Designing an antibody Fv against a Bacteroidales AAA family ATPase

Target ATPase sequence: MGFYTKVEYHTNEGRIDLVLQTDQYIYIMEFKLNGTAEEALQQIKEKHYALPFEADSRKLLRIGINFSSKTRNIEKWLAED

Starting antibody sequence: VH: QVQLVQSGAEVKKPGSSVKVSCKASGGNFSISIISWVRQAPGQGLEWMGWIFPVVGSANYAQKFQGRVIITADESSNTAYMELNSLKSEDTAVYYCAKNPSLDPDFKDKSLTPIFDIWGQGTMVTVSS VL: DIVLTQTPLSLPVSLGDQASISCRSSQSLVDSDGNTPLHWYLQKPGQSPKLLIYKVSNRASGVPDRFSGSGSGTDFTLKISRVEAEDLGVYFCSQSLSFSSVTFGAGTKLELK

Modelled complex:
């Protein structure tokens, strides 16, 4: 896979901002603008975004990312397996 | 096993630009957070910025804001660092380095900038 | 910027000696999550740096247990219990308290007497 693709992934609970599936890991990412990384992670949990992958043998990593419009950079991010 | 291979040495005139490449093999480039660090001859290490390829967002050290552009091309698994308006003080070895926090086998997921895999370095000489 | 001051700048040793390298930060390195992002790297002559210790005391993969890190707040130490020839080179401490500001100490050269 040679280019960045932001893939919306539909679940019963809503759309995931980005899912990246590799040979060893499934990465579920949520983004907030001027919010918190904790809020982004909590949304992954509350909306059960990991559920479609429950039978998958790969490890799963949840990533919450908060951007700051003031700095135009990532303000904070958190990962949780 | 991830390996970072950088482009060859460059000799540049003041006022010009340089673009150094860093090609990753092994691992997954999209989740490989890549930093650029330079080392002037006989000096210490100086961090320049980083990029998260899957997000496409780059962060820069304040000193280099406005002079450095860090990009990533997922199709070729290659990160780039371009430094503009070169001065003799920019003569240094330029390294790319990878953060391990998103790797499957790395236990610490704090995502703090840590550099476990380094490219071989690219000497950039700026002389008139 | 956070300044990291390493002492000594040069540390002559004999093989088998214990070595101790100090890194002092101009401000506390404890972040809002209670982590302390203070790290140690070794650069051998003609080589790229290599990660030894991250977050004060965690050894990177493949790093022998003769290396240990300790400290808190502003004062940190890297110890080598028995120096081997492969340990010679320049040791750098580094802090990454902010995602937009990473700094390094000036280095400590570990060399034979």
């Amino acid at each position: 896979m040679g280019f960045y693709t932001k893939v919306e992934y539909h679940t019963n609970e809503g759309r995931i901002d980005l899912v990246l599936q590799t040979d060893q890991y499934i990465y579920i990412m949520e983004f907030k603008l001027n919010g918190t990384a904790e809020e982004a992670l909590q949304q992954i949990k509350e909306k059960h975004y990991a559920l479609p992958f429950e039978a998958d043998s790969r490890k799963l990593l949840r990533i919450g990312i908060n951007f700051s419009s003031k700095t135009r950079n990532i303000e904070k991010w958190l990962a949780e397996d | 096993q991830v390996q970072l291979v950088q482009s060859g040495a460059e000799v540049k005139k003041p006022g010009s630009s340089v673009k150094v490449s860093c090609k990753a093999s092994g691992g997954n480039f999209s989740i490989s957070i890549i930093s650029w660090v330079r080392q002037a001859p006989g000096q210490g290490l100086e961090w320049m910025g980083w990029i998260f390829p899957v997000v496409g967002s780059a962060n820069y050290a304040q000193k280099f804001q406005g002079r450095v552009i860090i990009t990533a091309d997922e199709s070729s698994n290659t990160a780039y660092m371009e430094l503009n308006s070169l001065k003799s003080e920019d003569t240094a070895v330029y390294y790319c380095a990878k953060n391990p926090s998103l790797d499957p086998d790395f236990k610490d997921k704090s995502l703090t900038p840590i550099f476990d895999i380094w490219g071989q370095g690219t000497m950039v000489t700026v002389s008139s | 910027d956070i300044v990291l001051t390493q002492t000594p700048l040069s540390l002559p040793v004999s093989l088998g000696d214990q070595a101790s390298i100090s890194c002092r930060s101009s401000q506390s390195l404890v972040d809002s999550d209670g982590n302390t992002p203070l790290h140690w790297y070794l650069q051998k002559p003609g080589q790229s740096p290599k990660l030894l210790i991250y977050k004060v005391s965690n050894r990177a993969s493949g790093v022998p247990d003769r290396f240990s890190g300790s400290g808190s707040g502003t004062d940190f130490t890297l110890k080598i219990s028995r120096v081997e020839a492969e340990d010679l080179g320049v040791y750098f401490c580094s802090q990454s308290l902010s995602f937009s500001s990473v700094t390094f100490g000036a280095g400590t050269k570990l060399e034979l007497k």

The site lies mainly on the target's strands, where Tyr27, Met29, Leu61, Ile63, Ile65, Phe67, Ile74 and Trp77 form a largely hydrophobic surface. Antibody residues carry H: for the heavy chain or L: for the light chain, target residues have no prefix, and numbering is sequential along each chain. Every structure and every shift in binding here comes from computation, with no measurement to confirm it.

1. What happens when we swap H:tryptophan 50 to leucine in CDR-H2? Result: the candidate ranks better than the start and becomes the working design. H:Trp50 rests against Ile74, whereas the leucine meets Trp77, which H:Phe52 leaves. H:Asn59 now reaches Ile74, and L:Ser100 forms a hydrogen bond with Asn73. A smaller hydrophobic side chain may give its neighbors room to settle.

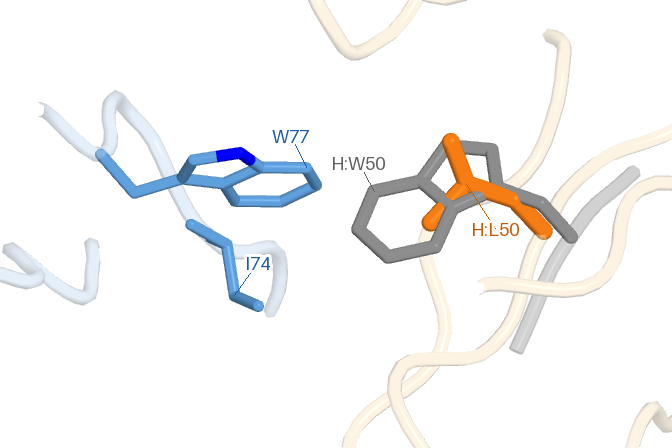
H:tryptophan 50 to leucine beside Ile74 and Trp77, with the old side chain gray, the new one orange and target residues blue. Each close-up shows one of several predicted models, with close polar atoms joined by dashes; the discussion ignores those that don't recur across predictions.

2. How does H:serine 57 to glycine, in the same loop, fare? Result: it ranks far worse, and serine stays. Packing against Ile74 dwindles to a graze, and the hydrogen bond from L:Ser100 to Asn73 disappears. Removing the side chain probably leaves a gap and may loosen the loop.

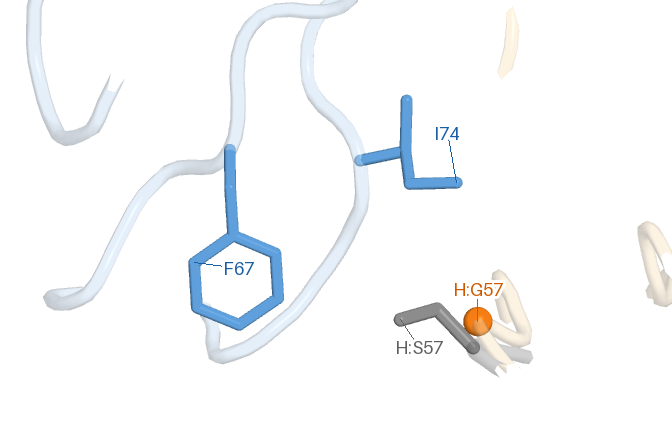
H:serine 57 to glycine, with Phe67 and Ile74.

3. What about H:proline 104 to methionine in CDR-H3? Result: the swap is computed to be strongly unfavorable and is dropped. Proline lies against Tyr25, while methionine finds no lasting partner. Other residues make new contacts with Trp77 and Tyr25, but H:Leu50 loses Trp77, H:Ser57 loses Ile74 and H:Lys109 loses Leu61. The proline ring may hold a loop shape on which the wider interface depends.

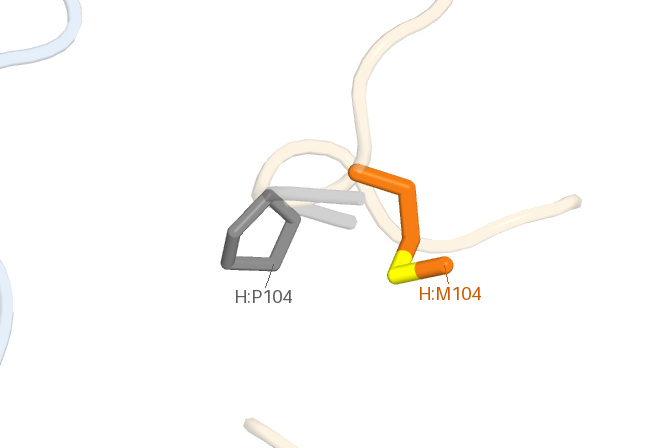
H:proline 104 to methionine, with the earlier binder laid onto the new pose.

4. What does a charge reversal in CDR-H3, H:lysine 109 to glutamate, do? Result: it comes out far behind in the prediction, so lysine remains. Lysine touches Leu61 and Ala79, but the glutamate candidate cannot be placed reliably on the target, leaving its contacts unknown. Repulsion from nearby Asp81 is a tentative explanation.

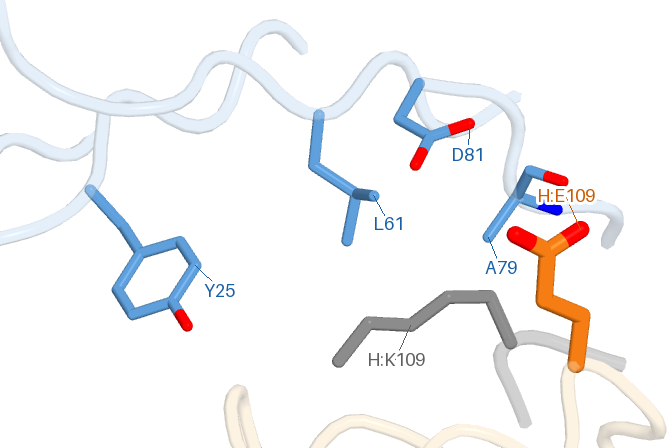
H:lysine 109 to glutamate, with Tyr25, Leu61, Ala79 and Asp81.

5. Where does H:proline 104 to tryptophan land? Result: this candidate is expected to be a much weaker binder and is set aside. Despite its large ring, tryptophan keeps neither proline's contact with Tyr25 nor any other steady hold. H:Phe52 and H:Leu102 gain contacts, but H:Leu50, H:Ser57 and H:Lys109 suffer the same losses as with methionine. The shared pattern suggests that proline's shape matters more than hydrophobic bulk.

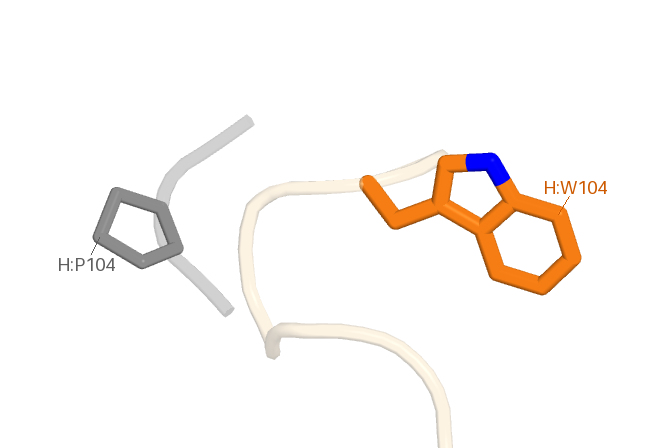
H:proline 104 to tryptophan, with the earlier binder superimposed on the new pose.

6. Back in CDR-H2, what follows from H:valine 55 to tyrosine? Result: it ranks far worse and is not kept. Valine touches both Phe31 and Phe67, whereas tyrosine retains only Phe67. Despite gains elsewhere, H:Leu50 comes away from Trp77, H:Val54 from Met29 and H:Ser57 from Ile74. The ring may be too large to fit without displacing the loop.

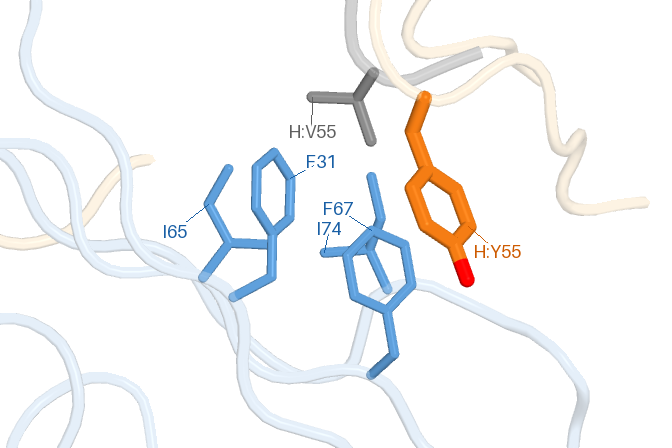
H:valine 55 to tyrosine, with Phe31, Ile65, Phe67 and Ile74.

7. What is the effect of H:glycine 27 to glutamate in CDR-H1? Result: the swap is computed to be unfavorable, and glycine stays. Glycine has no stable target contact and glutamate gains one with Tyr4, so packing alone does not explain the decline. One possibility is the cost of bringing a negative charge near Asp23.

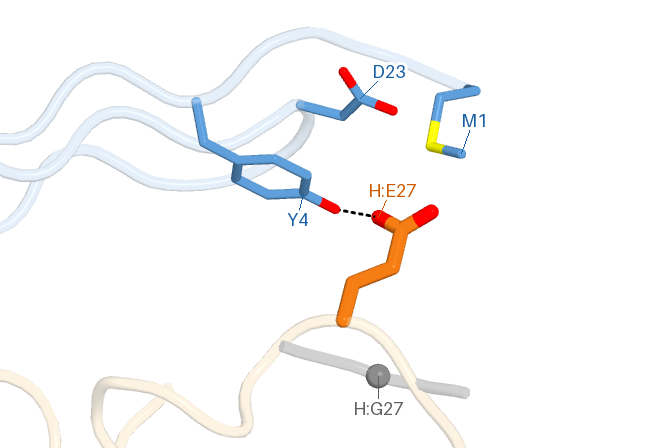
H:glycine 27 to glutamate, with Met1, Tyr4 and Asp23.

8. How does H:isoleucine 31 to valine, also in CDR-H1, compare? Result: it comes out ahead in the prediction and joins the working design. Both branched hydrophobic side chains sit against Tyr27, valine with one carbon fewer, and the hydrogen bond between L:Ser100 and Asn73 is lost. These contacts do not account for the gain.

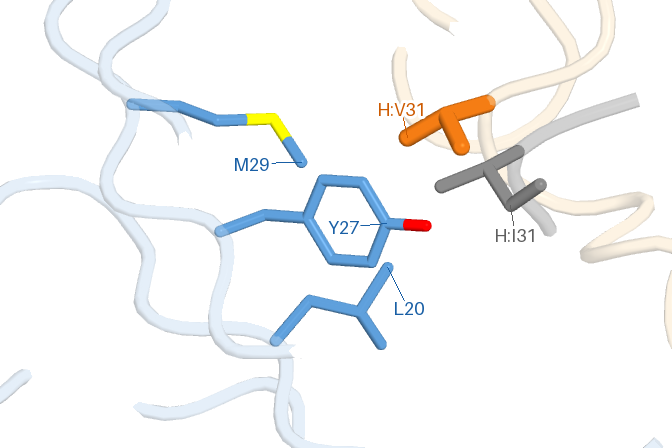
H:isoleucine 31 to valine, with Leu20, Tyr27 and Met29.

9. What would you expect from H:glycine 27 to arginine? Result: it ranks about the same, leaving the working design unchanged. Where glycine has no regular partner, arginine forms a salt bridge with Asp23 and both packs and hydrogen bonds with Gln24. H:Asn28 and H:Asp105 also reach Tyr25. The cost of immobilizing a long, well-hydrated side chain may cancel these additions.

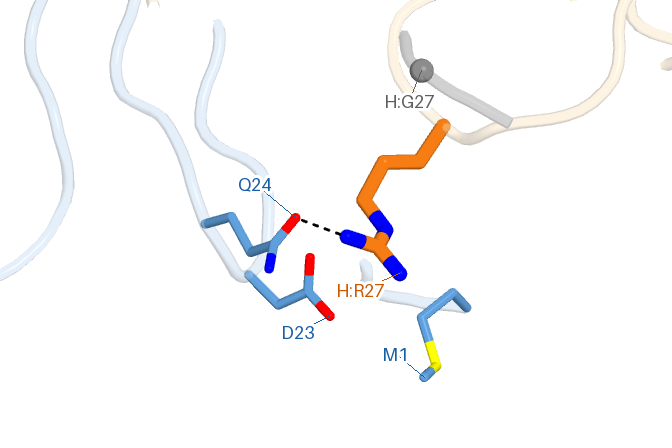
H:glycine 27 to arginine near Met1, Asp23 and Gln24, with the earlier binder laid onto the new pose.

10. What happens with H:valine 55 to asparagine? Result: the candidate is expected to be a much weaker binder and is not adopted. Asparagine only brushes Phe31 and Phe67, the rings that valine rests on, while H:Leu50 loses Trp77 and H:Asn59 loses its packing with Ile74. A polar amide is probably a poor match for this aromatic patch.

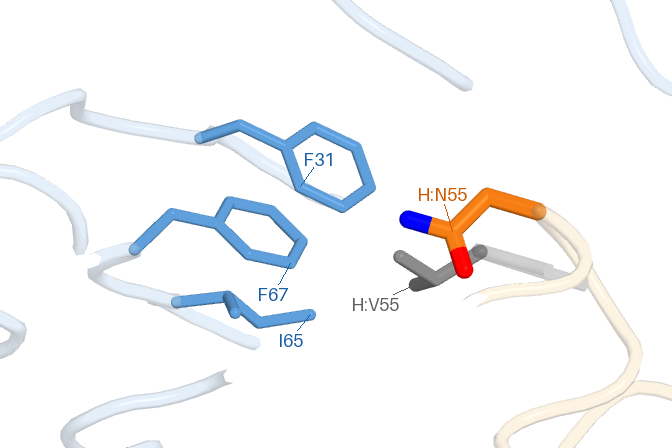
H:valine 55 to asparagine, with Phe31, Ile65 and Phe67.

11. Where does H:serine 57 to threonine leave us? Result: it comes out roughly level in the prediction, so serine is retained. Threonine preserves the Ile74 contact and, with an extra methyl group, also reaches Phe67, while H:Leu111 loses Leu78. The added packing brings no clear net benefit.

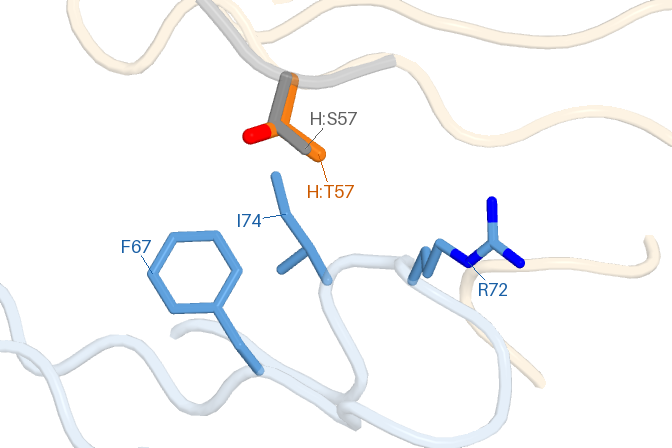
H:serine 57 to threonine, with Phe67, Arg72 and Ile74.

12. What if H:valine 55 to asparagine is paired with H:leucine 102 to phenylalanine in CDR-H3? Result: the pair ranks better, and both swaps enter the working design. H:Leu102 touches only Ile63, whereas phenylalanine spans Ile63, Ile65, Trp77 and Ala79. H:Asn55 gives up valine's hold on Phe31 and Phe67 and merely grazes Phe31. Elsewhere H:Val31 gains Met29, H:Ser101 gains Trp77 and H:Pro104 gains Leu61, while H:Phe52 loses Ile74 and H:Leu111 loses Leu78. Since asparagine alone ranks far worse in the same background, the benefit likely comes from phenylalanine, whose broad ring covers more hydrophobic surface.

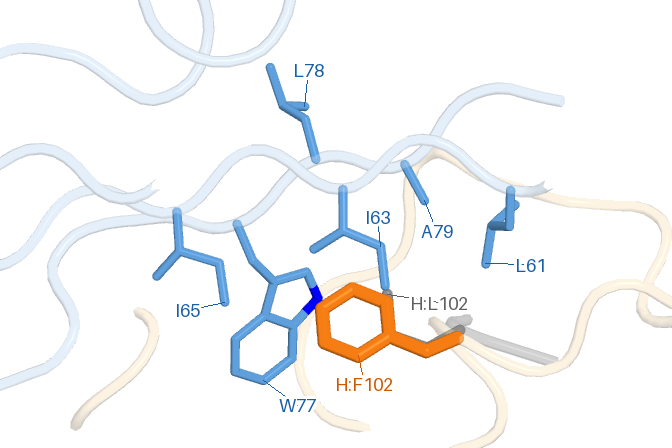
H:leucine 102 to phenylalanine, with Leu61, Ile63, Ile65, Trp77, Leu78 and Ala79.

13. How does H:serine 57 to threonine fare in this working design? Result: it is computed to be unfavorable, and serine stays. Threonine again adds Phe67 to the Ile74 contact, so the contacts do not explain why a previously neutral swap now falls behind. Its effect appears to depend on the surrounding sequence.

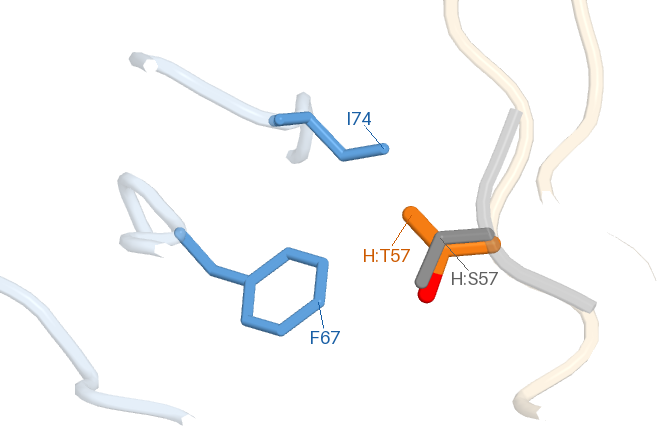
H:serine 57 to threonine, with Phe67 and Ile74.

14. What comes of combining H:asparagine 59 to threonine in CDR-H2 with H:leucine 111 to tryptophan in CDR-H3? Result: the candidate ranks far worse, and neither swap is kept. Threonine stays against Asn73 and hydrogen bonds to it, but loses asparagine's packing with Ile74 and hydrogen bond to that residue's backbone. Tryptophan lies against Lys76 and Trp77 but lacks the backbone hydrogen bond that links H:Leu111 to Trp77. L:Phe99 gains Ile74, while H:Val54 loses Leu18, H:Asp105 loses packing with Tyr25 and H:Pro113 loses Trp77. The missing hydrogen bonds may matter, but neither swap can be blamed individually.

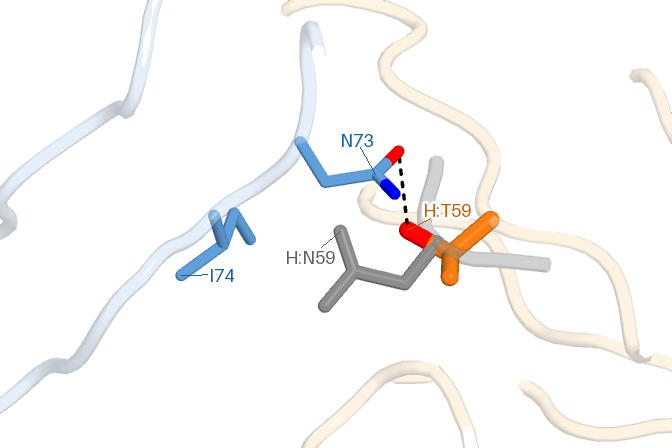
H:asparagine 59 to threonine, with Asn73 and Ile74.

15. What does H:proline 113 to leucine do in CDR-H3? Result: it is computed to be about neutral, and proline remains. Either side chain rests against Trp77, and H:Ser30 picks up Tyr4. This position seems to depend less on the proline ring than H:104 does.

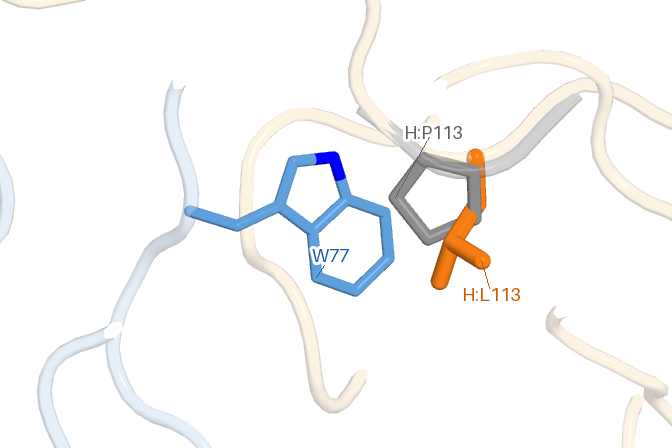
H:proline 113 to leucine, with Trp77.

The best design overall is candidate 12, which ranks far better than the start in the prediction. It carries H:isoleucine 31 to valine, H:tryptophan 50 to leucine, H:valine 55 to asparagine and H:leucine 102 to phenylalanine.

Final sequence: VH: QVQLVQSGAEVKKPGSSVKVSCKASGGNFSVSIISWVRQAPGQGLEWMGLIFPVNGSANYAQKFQGRVIITADESSNTAYMELNSLKSEDTAVYYCAKNPSFDPDFKDKSLTPIFDIWGQGTMVTVSS VL: DIVLTQTPLSLPVSLGDQASISCRSSQSLVDSDGNTPLHWYLQKPGQSPKLLIYKVSNRASGVPDRFSGSGSGTDFTLKISRVEAEDLGVYFCSQSLSFSSVTFGAGTKLELK

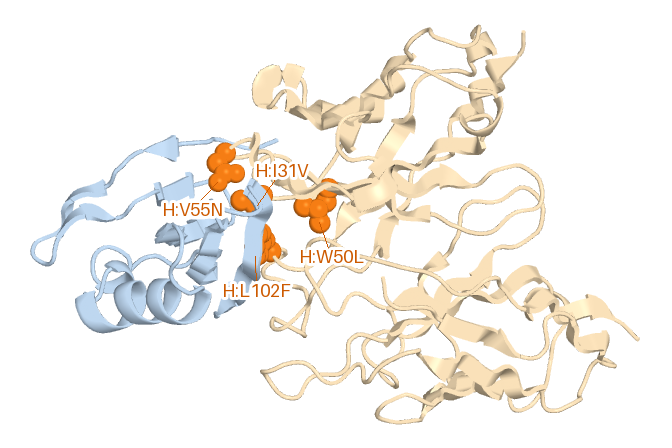
The final complex, with the target pale blue, the binder pale orange and side chains that differ from the start as orange spheres.

What, then, does this target want from a binder? The predictions favor well-fitted hydrophobic coverage of its strands: an aromatic ring at H:102 across Ile63, Ile65, Trp77 and Ala79, leucine at H:50 against Trp77, and valine at H:31 against Tyr27 and Met29. Around that core they favor proline at H:104, serine at H:57 beside Ile74, and lysine at H:109, which pairs with Asp81 in the final model. They also favor keeping H:Asn59 and H:Leu111 with their hydrogen bonds to Ile74 and Trp77, though these are tested only together.

The predictions argue against methionine or tryptophan at H:104, glycine at H:57, and glutamate at H:27 or H:109, near the target's own acids. At H:55 they prefer valine to either tyrosine or asparagine as a single swap, so the final asparagine is no evidence that a polar side chain helps there, and valine alongside H:Phe102 remains untested.